# Side-chain replacements in a minibinder against a bacterial cAMP-binding and CBS domain protein

A lone cysteine lay among the helices and loops of the site examined here, on a bacterial signal transduction protein containing cAMP-binding and CBS domains. The target sequence may represent only one domain of that protein. The binder was a 79-residue minibinder with two helices. All structures and outcomes were computed, so each change in binding described below is a prediction rather than a measurement.

Target sequence: MMRLKEVLESKKGDPVTVLTTATVADAIRAMSERRVGSVMVPYADGSPAGIFTERDVLRLCAEGRTDFANMSIRPCMTCDITTGQPGDTVSETLSTMTAKRFRHMPVVENGKLVGVVSIGDLVKAKLEETAQEAQALREYIHS

Starting binder sequence: SRSERRRRKLDRAVRRFKSYLQRLEELRAAAEEEDEDAAEEDERRRRELESEELRSVRRERQEAQRPFFELLEVLLEQQ

Modelled complex:
Amino acid sequence: MMRLKEVLESKKGDPVTVLTTATVADAIRAMSERRVGSVMVPYADGSPAGIFTERDVLRLCAEGRTDFANMSIRPCMTCDITTGQPGDTVSETLSTMTAKRFRHMPVVENGKLVGVVSIGDLVKAKLEETAQEAQALREYIHS
Amino acid sequence: SRSERRRRKLDRAVRRFKSYLQRLEELRAAAEEEDEDAAEEDERRRRELESEELRSVRRERQEAQRPFFELLEVLLEQQ
Repeated sequence: MMRLKEVLESKKGDPVTVLTTATVADAIRAMSERRVGSVMVPYADGSPAGIFTERDVLRLCAEGRTDFANMSIRPCMTCDITTGQPGDTVSETLSTMTAKRFRHMPVVENGKLVGVVSIGDLVKAKLEETAQEAQALREYIHS
Repeated sequence: SRSERRRRKLDRAVRRFKSYLQRLEELRAAAEEEDEDAAEEDERRRRELESEELRSVRRERQEAQRPFFELLEVLLEQQ
């Protein structure tokens, strides 16, 4: 049974973040450069203050607010976030994301952000888990 | 005018990304539909159907990533 810790270990690099003093343009640039659908906005102590996602980008565009270089991230980010723990299973996390209709979950350990998983990350992990189970069955049958 | 051209370019990028997100939600909703036949299938067949549905969700999500990053490019150009 695959857990978020293993998903995060298969991902390279630290989570994509911007400071609480950042602008929306900074967040969008980070998203574009790192090819991610979300950025975390941590407090100085590393705990998550908020997240800025694809949904937030769409909301700002719909509101006609696109002067991003002059907009602070804090009033624009999503602050009411659901987080996971490294020990949570991929299946449980997928269920939560589906039920609450969000695509990015910060993973927190001991009050600190340790990563972010996307629905794409979890689907990939689930497909790999299923393939491993099928391979084990094939090896048993042919033994 | 230039302002109108920039607004139309942004509107098209937003619409294109929203369209792909809508398709992803429709695919996810279809995958969540209950199917009495699926509930009666053996464990092997259930796993095969689940895997196919997951591959379909993954394909749609990957297709949605391009329109999103194209939208970000437009937004950054207009800063």

In the starting model, the binder's first helix placed Val14 against target Cys61, and Phe17 against target Glu54 and Leu58. Binder Phe68, Leu72, Leu75 and Leu76, late in the second helix, covered a largely nonpolar surface that included target Ile28, Met31 and Val57. Earlier in that helix, binder Leu54 and Arg55 met target Leu127. Each trial was made on, and compared with, the best design up to that point, called the working design.

## Trial 1: Lys18→Gly and Glu53→Ala

Lys18→Gly in the binder's first helix and Glu53→Ala in its second together increased predicted affinity. Lys18 had rested against target Leu58, which the glycine only grazed, and neither residue at position 53 made lasting contact with the target. Removing a charged side chain from beside a leucine may have helped, but the contacts offered no clear explanation, and the two effects could not be separated. Both replacements entered the working design.

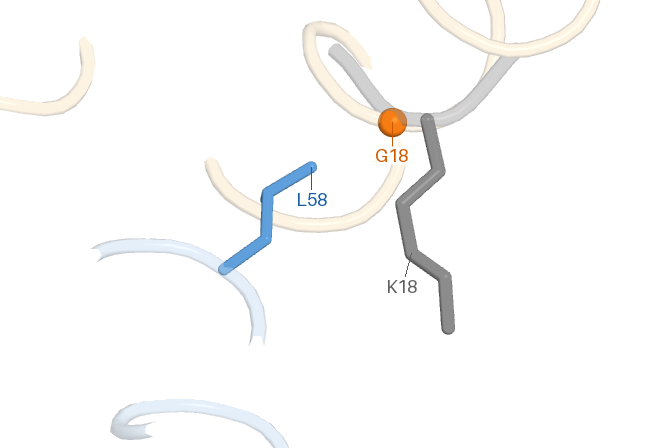
Binder Lys18→Gly beside target Leu58, with the old side chain in gray, the new residue in orange and target residues in blue. In every panel, a dashed line is a polar contact in that particular model; a bond that most other predictions lack is treated as absent in the text.

## Trial 2: Val14→Thr

The modelled interaction became weaker with Val14→Thr. Valine, in the binder's first helix, had lain against target Cys61, whereas the threonine variant could not be placed on the target with confidence. Threonine has nearly the shape of valine but carries a hydroxyl in place of a methyl group, suggesting that this spot beside the cysteine preferred a nonpolar partner. Val14 was retained.

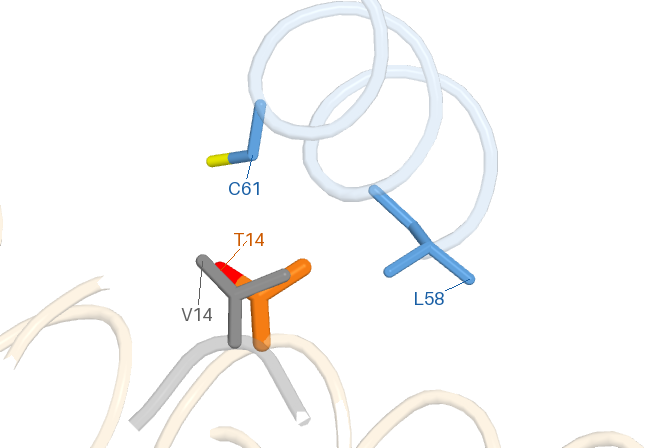
Binder Val14→Thr with target Leu58 and Cys61.

## Trial 3: Glu32→Asp

Glu32→Asp, in the binder's first helix, was predicted to impair binding. Both acids only brushed target Thr98, but contacts disappeared elsewhere, between binder Phe17 and target Leu58 and between binder Arg58 and target Lys124. Aspartate favors helices less than glutamate does, so a small shift in the binder's seating was one possible cause. The replacement was discarded.

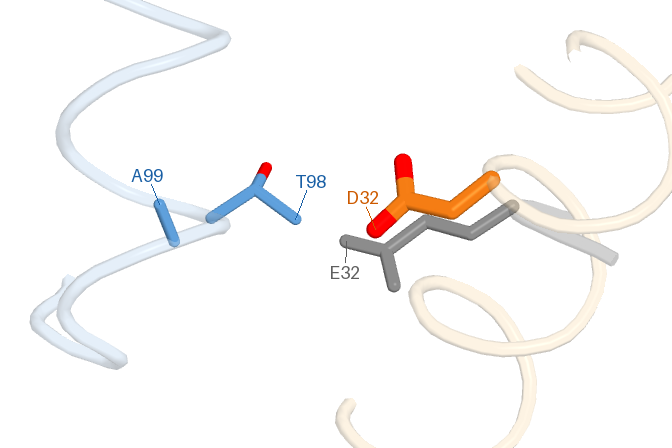
Binder Glu32→Asp near target Thr98 and Ala99.

## Trial 4: Phe17→Met

Predicted affinity fell sharply with Phe17→Met. The phenylalanine ring had extended from the binder's first helix onto target Glu54 and Leu58, and with methionine no reliable arrangement of the complex emerged. Since both side chains are hydrophobic, the loss probably reflected shape: a flexible, narrow chain may not have reproduced the broad face of the ring. The working design kept Phe17.

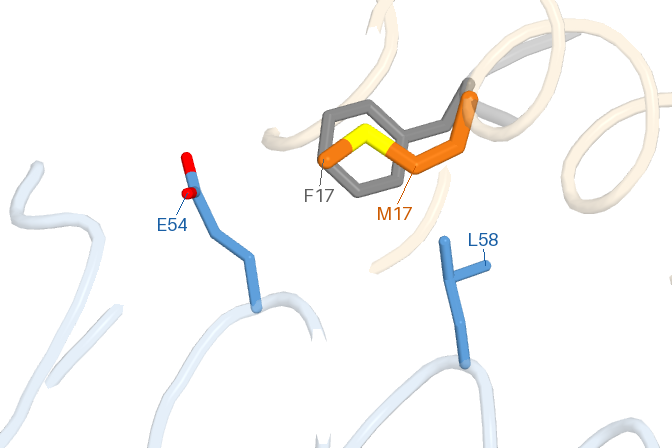
Binder Phe17→Met with target Glu54 and Leu58.

## Trial 5: Ser51→Asn

Ser51→Asn left predicted affinity essentially unchanged. Serine, in the binder's second helix, had been at the limit of contact with target Leu127 and Thr130, while the longer asparagine settled against Thr130. This apparently peripheral position accepted either small polar residue, and the closer contact brought no evident benefit. Serine stayed in place.

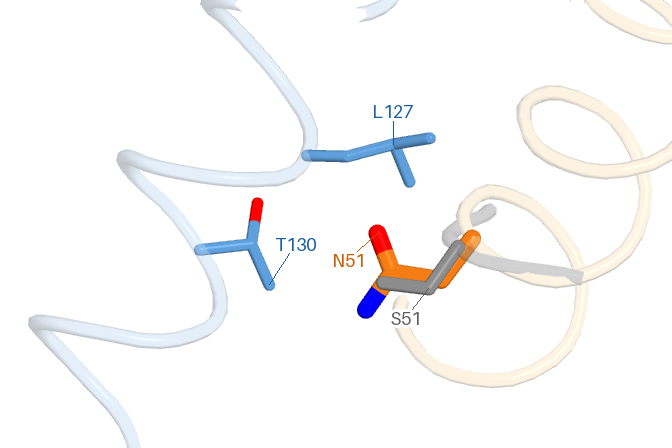
Binder Ser51→Asn beside target Leu127 and Thr130.

## Trial 6: Glu25→Leu, Arg28→Gln and Phe69→Ile

The combination of Glu25→Leu, Arg28→Gln and Phe69→Ile was expected to reduce affinity greatly. In the binder's first helix, Glu25 had formed salt bridges with target Arg55 and Arg103. Binder Arg28 had hydrogen-bonded to the backbone of target Met97 and touched Ile119, although it lay near the like charge of Arg103. In the second helix, Phe69 had covered target Arg35 and Val36.

The variant's position on the target was too uncertain for new contacts to be assigned. Loss of the acid, the arginine or the aromatic ring could each have contributed, and none of the replacements was kept.

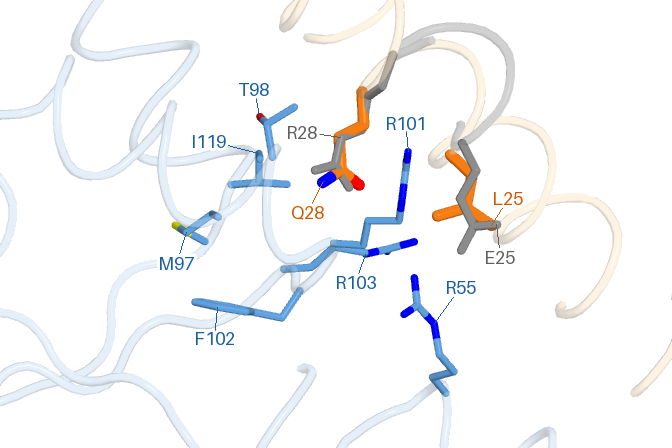
Binder Arg28→Gln and Glu25→Leu among target residues including Arg55, Met97, Arg103 and Ile119.

## Trial 7: Leu72→Val

With Leu72→Val alone, the modelled interaction became much weaker. Leucine had reached from the binder's second helix into a patch formed by target Ile28, Met31, Ser32 and Val57, and the valine variant had no dependable docked arrangement. Valine is shorter and branches next to the backbone, so it probably left this patch underfilled and may also have suited the helix less well. Leu72 was retained.

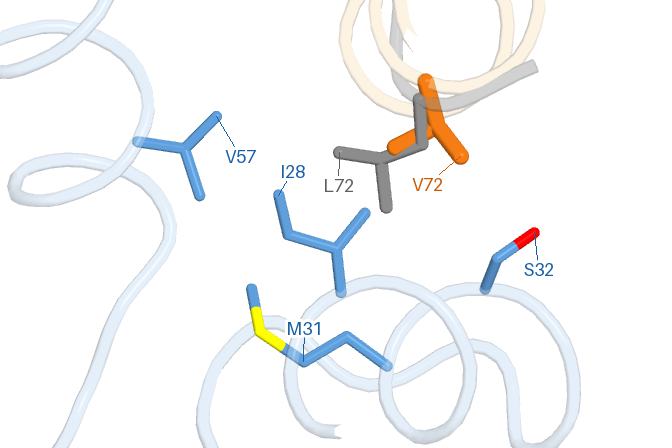
Binder Leu72→Val with target Ile28, Met31, Ser32 and Val57.

## Trial 8: Arg61→Ile

Arg61→Ile, in the binder's second helix, was predicted to improve binding. Arginine had formed a salt bridge with target Glu54 but had also sat close to the positive charge of target Arg103. Isoleucine instead nestled against target Ile119 and Gly120, where the lack of a glycine side chain can let a nonpolar group approach the backbone. The new packing and the relief of repulsion appeared to outweigh the lost salt bridge. Ile61 was carried forward.

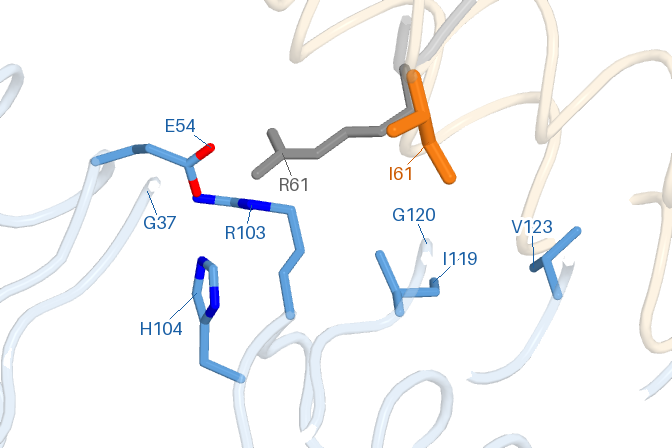
Binder Arg61→Ile among target residues including Glu54, Arg103, Ile119 and Gly120.

## Trial 9: Val14→Met, Phe69→Gln and Leu72→Val

Introducing Val14→Met, Phe69→Gln and Leu72→Val together decreased predicted affinity steeply. The original binder residues had contacted target Cys61, the Arg35–Val36 loop and the patch around Met31, respectively, and the variant could not be positioned reliably. Leu72→Val had already caused a large predicted loss by itself and might have sufficed here, so little could be inferred about methionine at position 14 or glutamine at position 69. The set was rejected.

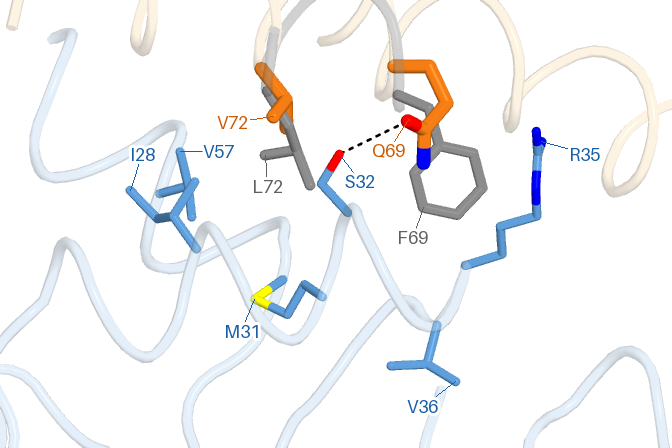
Binder Leu72→Val and Phe69→Gln with target Ile28, Met31, Ser32, Arg35, Val36 and Val57.

## Trial 10: Ala29→Glu

Ala29→Glu, in the binder's first helix, was expected to have little effect on affinity. Alanine had made no persistent contact, whereas glutamate formed a salt bridge with target Arg101. Further salt bridges appeared from binder Glu25 to target Arg101 and from binder Arg47 to target Glu133. Such pairs may gain little because charged groups are already well solvated by water. The replacement was not adopted.

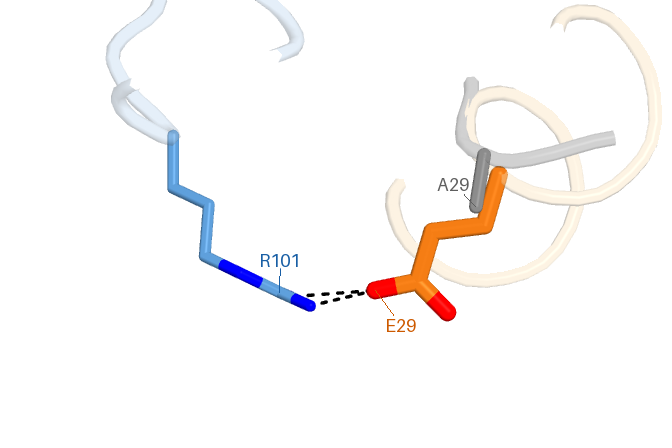
Binder Ala29→Glu beside target Arg101.

## Trial 11: Glu25→Asp and Ala31→Tyr

The modelled interaction was about as strong after Glu25→Asp and Ala31→Tyr, both in the binder's first helix. Aspartate preserved the salt bridge that glutamate had made with target Arg103. Tyrosine just reached target Lys126 from a position that had lacked stable contact, and binder Arg28 gained contact with target Thr98. The shorter acid seemed adequate, while the ring probably met too little surface to matter. Neither was carried forward.

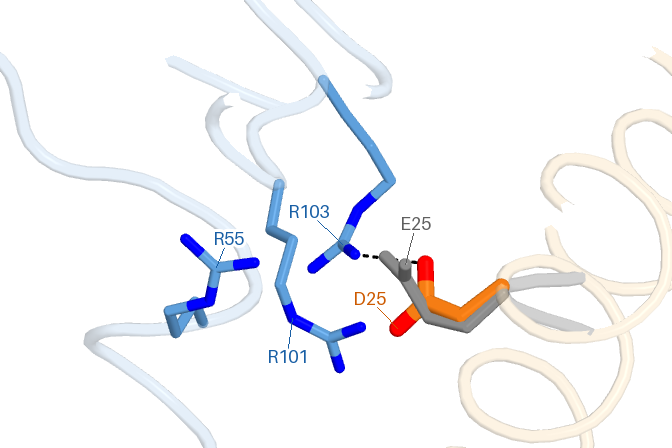
Binder Glu25→Asp near target Arg55, Arg101 and Arg103.

## Trial 12: Gln22→Glu

Gln22→Glu made no appreciable difference to predicted affinity. Neither side chain at this position in the binder's first helix engaged the target consistently, although binder Arg28 again came to rest on target Thr98. The added negative charge presumably remained in solvent without a partner. The working design kept glutamine.

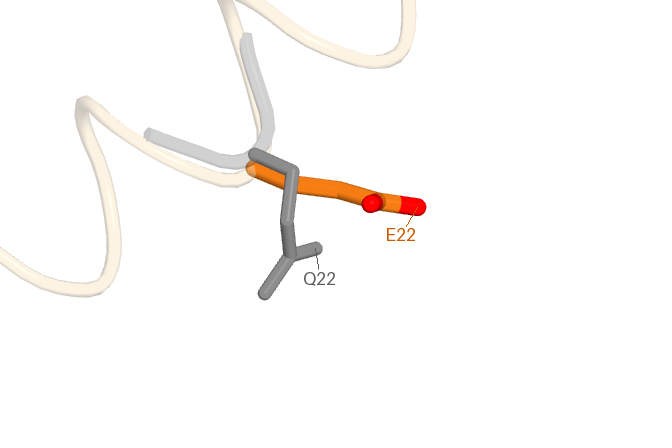
Binder Gln22→Glu, with no target residue near enough to be drawn.

## Trial 13: Arg58→Glu

Arg58→Glu, in the binder's second helix, was predicted to impair binding severely. Arginine had stretched across target Val123, Lys124 and Leu127, whereas glutamate reached only Leu127. Charge alone would have suggested an advantage for an acid near Lys124, but no salt bridge appeared. The arginine's value therefore seemed to lie in its length and the surface it covered, and it was retained.

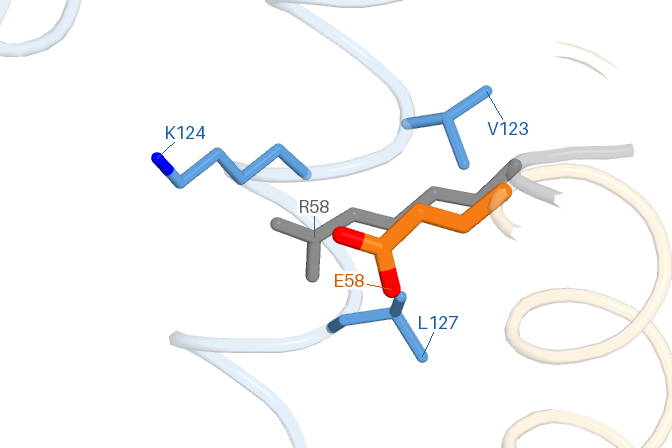
Binder Arg58→Glu against target Val123, Lys124 and Leu127.

## Trial 14: Arg28→Leu, Leu54→Met and Phe69→Tyr

Together, Arg28→Leu, Leu54→Met and Phe69→Tyr were expected to enhance affinity. In the binder's first helix, Leu28 kept the contact with target Ile119 but gave up the arginine's hydrogen bonds to the backbone of target Met97 and Phe102. In the second helix, Met54 preserved contact with target Val123 and Leu127 while losing Lys126, and binder Val57 newly met target Val123.

Binder Phe69 had lain against target Arg35 and Val36. Tyrosine stayed against Arg35 and added hydrogen bonding to the backbone of both loop residues. Either this bonding or the removal of a positive charge from an arginine-rich neighborhood might have helped, but no single replacement could be credited. All three joined the working design.

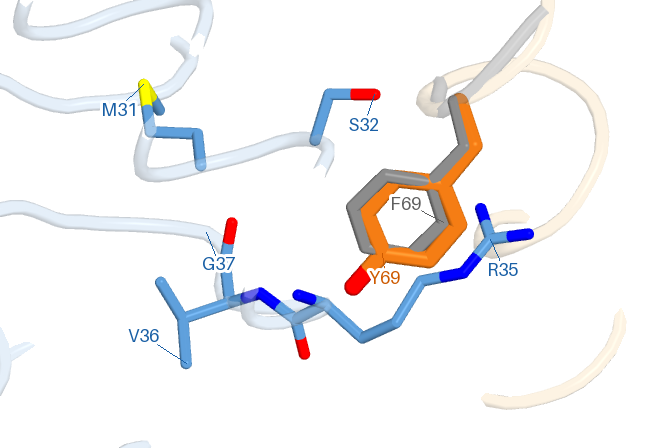
Binder Phe69→Tyr with target Met31, Ser32, Arg35, Val36 and Gly37.

## Trial 15: Arg44→Gly

Predicted affinity increased with Arg44→Gly, early in the binder's second helix. Neither arginine nor glycine held a contact with the target, so the interface did not explain the result. An indirect effect on the binder's charge or flexibility was possible. The replacement was carried forward.

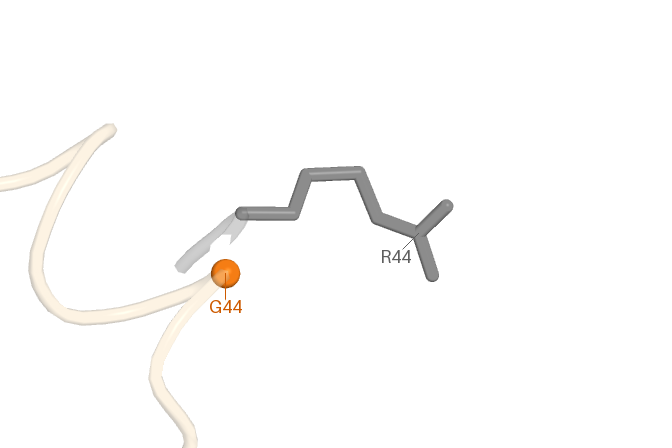
Binder Arg44→Gly, with no target residue within drawing distance.

## Trial 16: Glu25→Asp and Tyr69→Phe

Glu25→Asp combined with Tyr69→Phe left the modelled interaction at much the same strength. In the binder's first helix, Glu25 had by then only skimmed target Arg55 and Arg103, and aspartate restored a salt bridge to Arg103. In the second, phenylalanine lost the tyrosine's backbone hydrogen bonds but lay against target Arg35 and Val36, while binder Phe68 gained contact with target Gly37. Either the hydroxyl contributed little or the new contacts offset its loss. The working design was left as it stood.

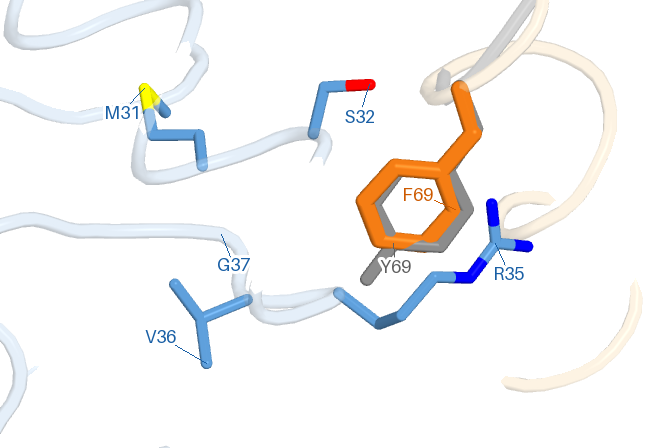
Binder Tyr69→Phe with target Met31, Ser32, Arg35, Val36 and Gly37.

## The final design and what the target favors

The best design overall was that of trial 15, carrying Lys18→Gly, Arg28→Leu, Arg44→Gly, Glu53→Ala, Leu54→Met, Arg61→Ile and Phe69→Tyr. Its predicted affinity was far higher than that of the starting binder, and its interface was modelled with confidence.

Final binder sequence: SRSERRRRKLDRAVRRFGSYLQRLEELLAAAEEEDEDAAEEDEGRRRELESEAMRSVRREIQEAQRPFYELLEVLLEQQ

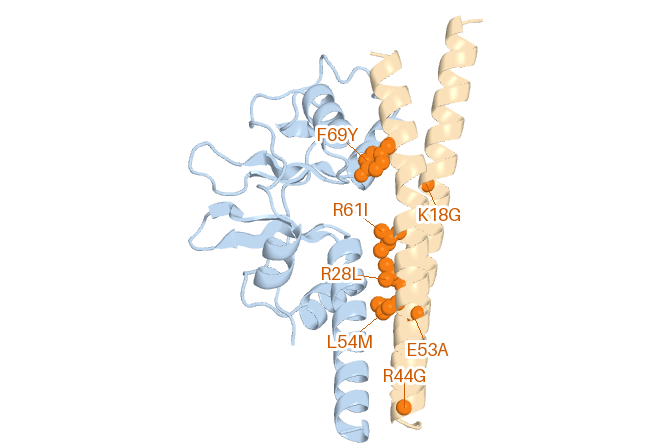
The final complex, with the target in pale blue, the binder in pale orange and side chains that differ from the start as orange spheres.

The predictions favored closely fitted nonpolar side chains. On the binder, these were valine at 14 against target Cys61, an aromatic ring at 17 against target Glu54 and Leu58, and leucine at 72 in the patch around target Met31. Along the target helix from Ile119 to Leu127, they favored isoleucine at binder position 61 and the long arginine at 58. Binder Leu28 and Met54 also fitted there, though they were assessed only as part of a group.

Either phenylalanine or tyrosine appeared to suit binder position 69 beside the target's Arg35 loop, and either acid was tolerated at 25 near target Arg103. Binder Phe68, Leu75 and Leu76 extended the nonpolar face, and Gln79 hydrogen-bonded to the backbone of target Thr66, Phe68 and Ala69, but none of these binder positions was varied.

Extra salt bridges and light contacts at the rim brought no clear predicted gain. The predictions argued against a polar residue at binder position 14, methionine at 17, aspartate at 32, glutamate at 58 and a shortened side chain at 72.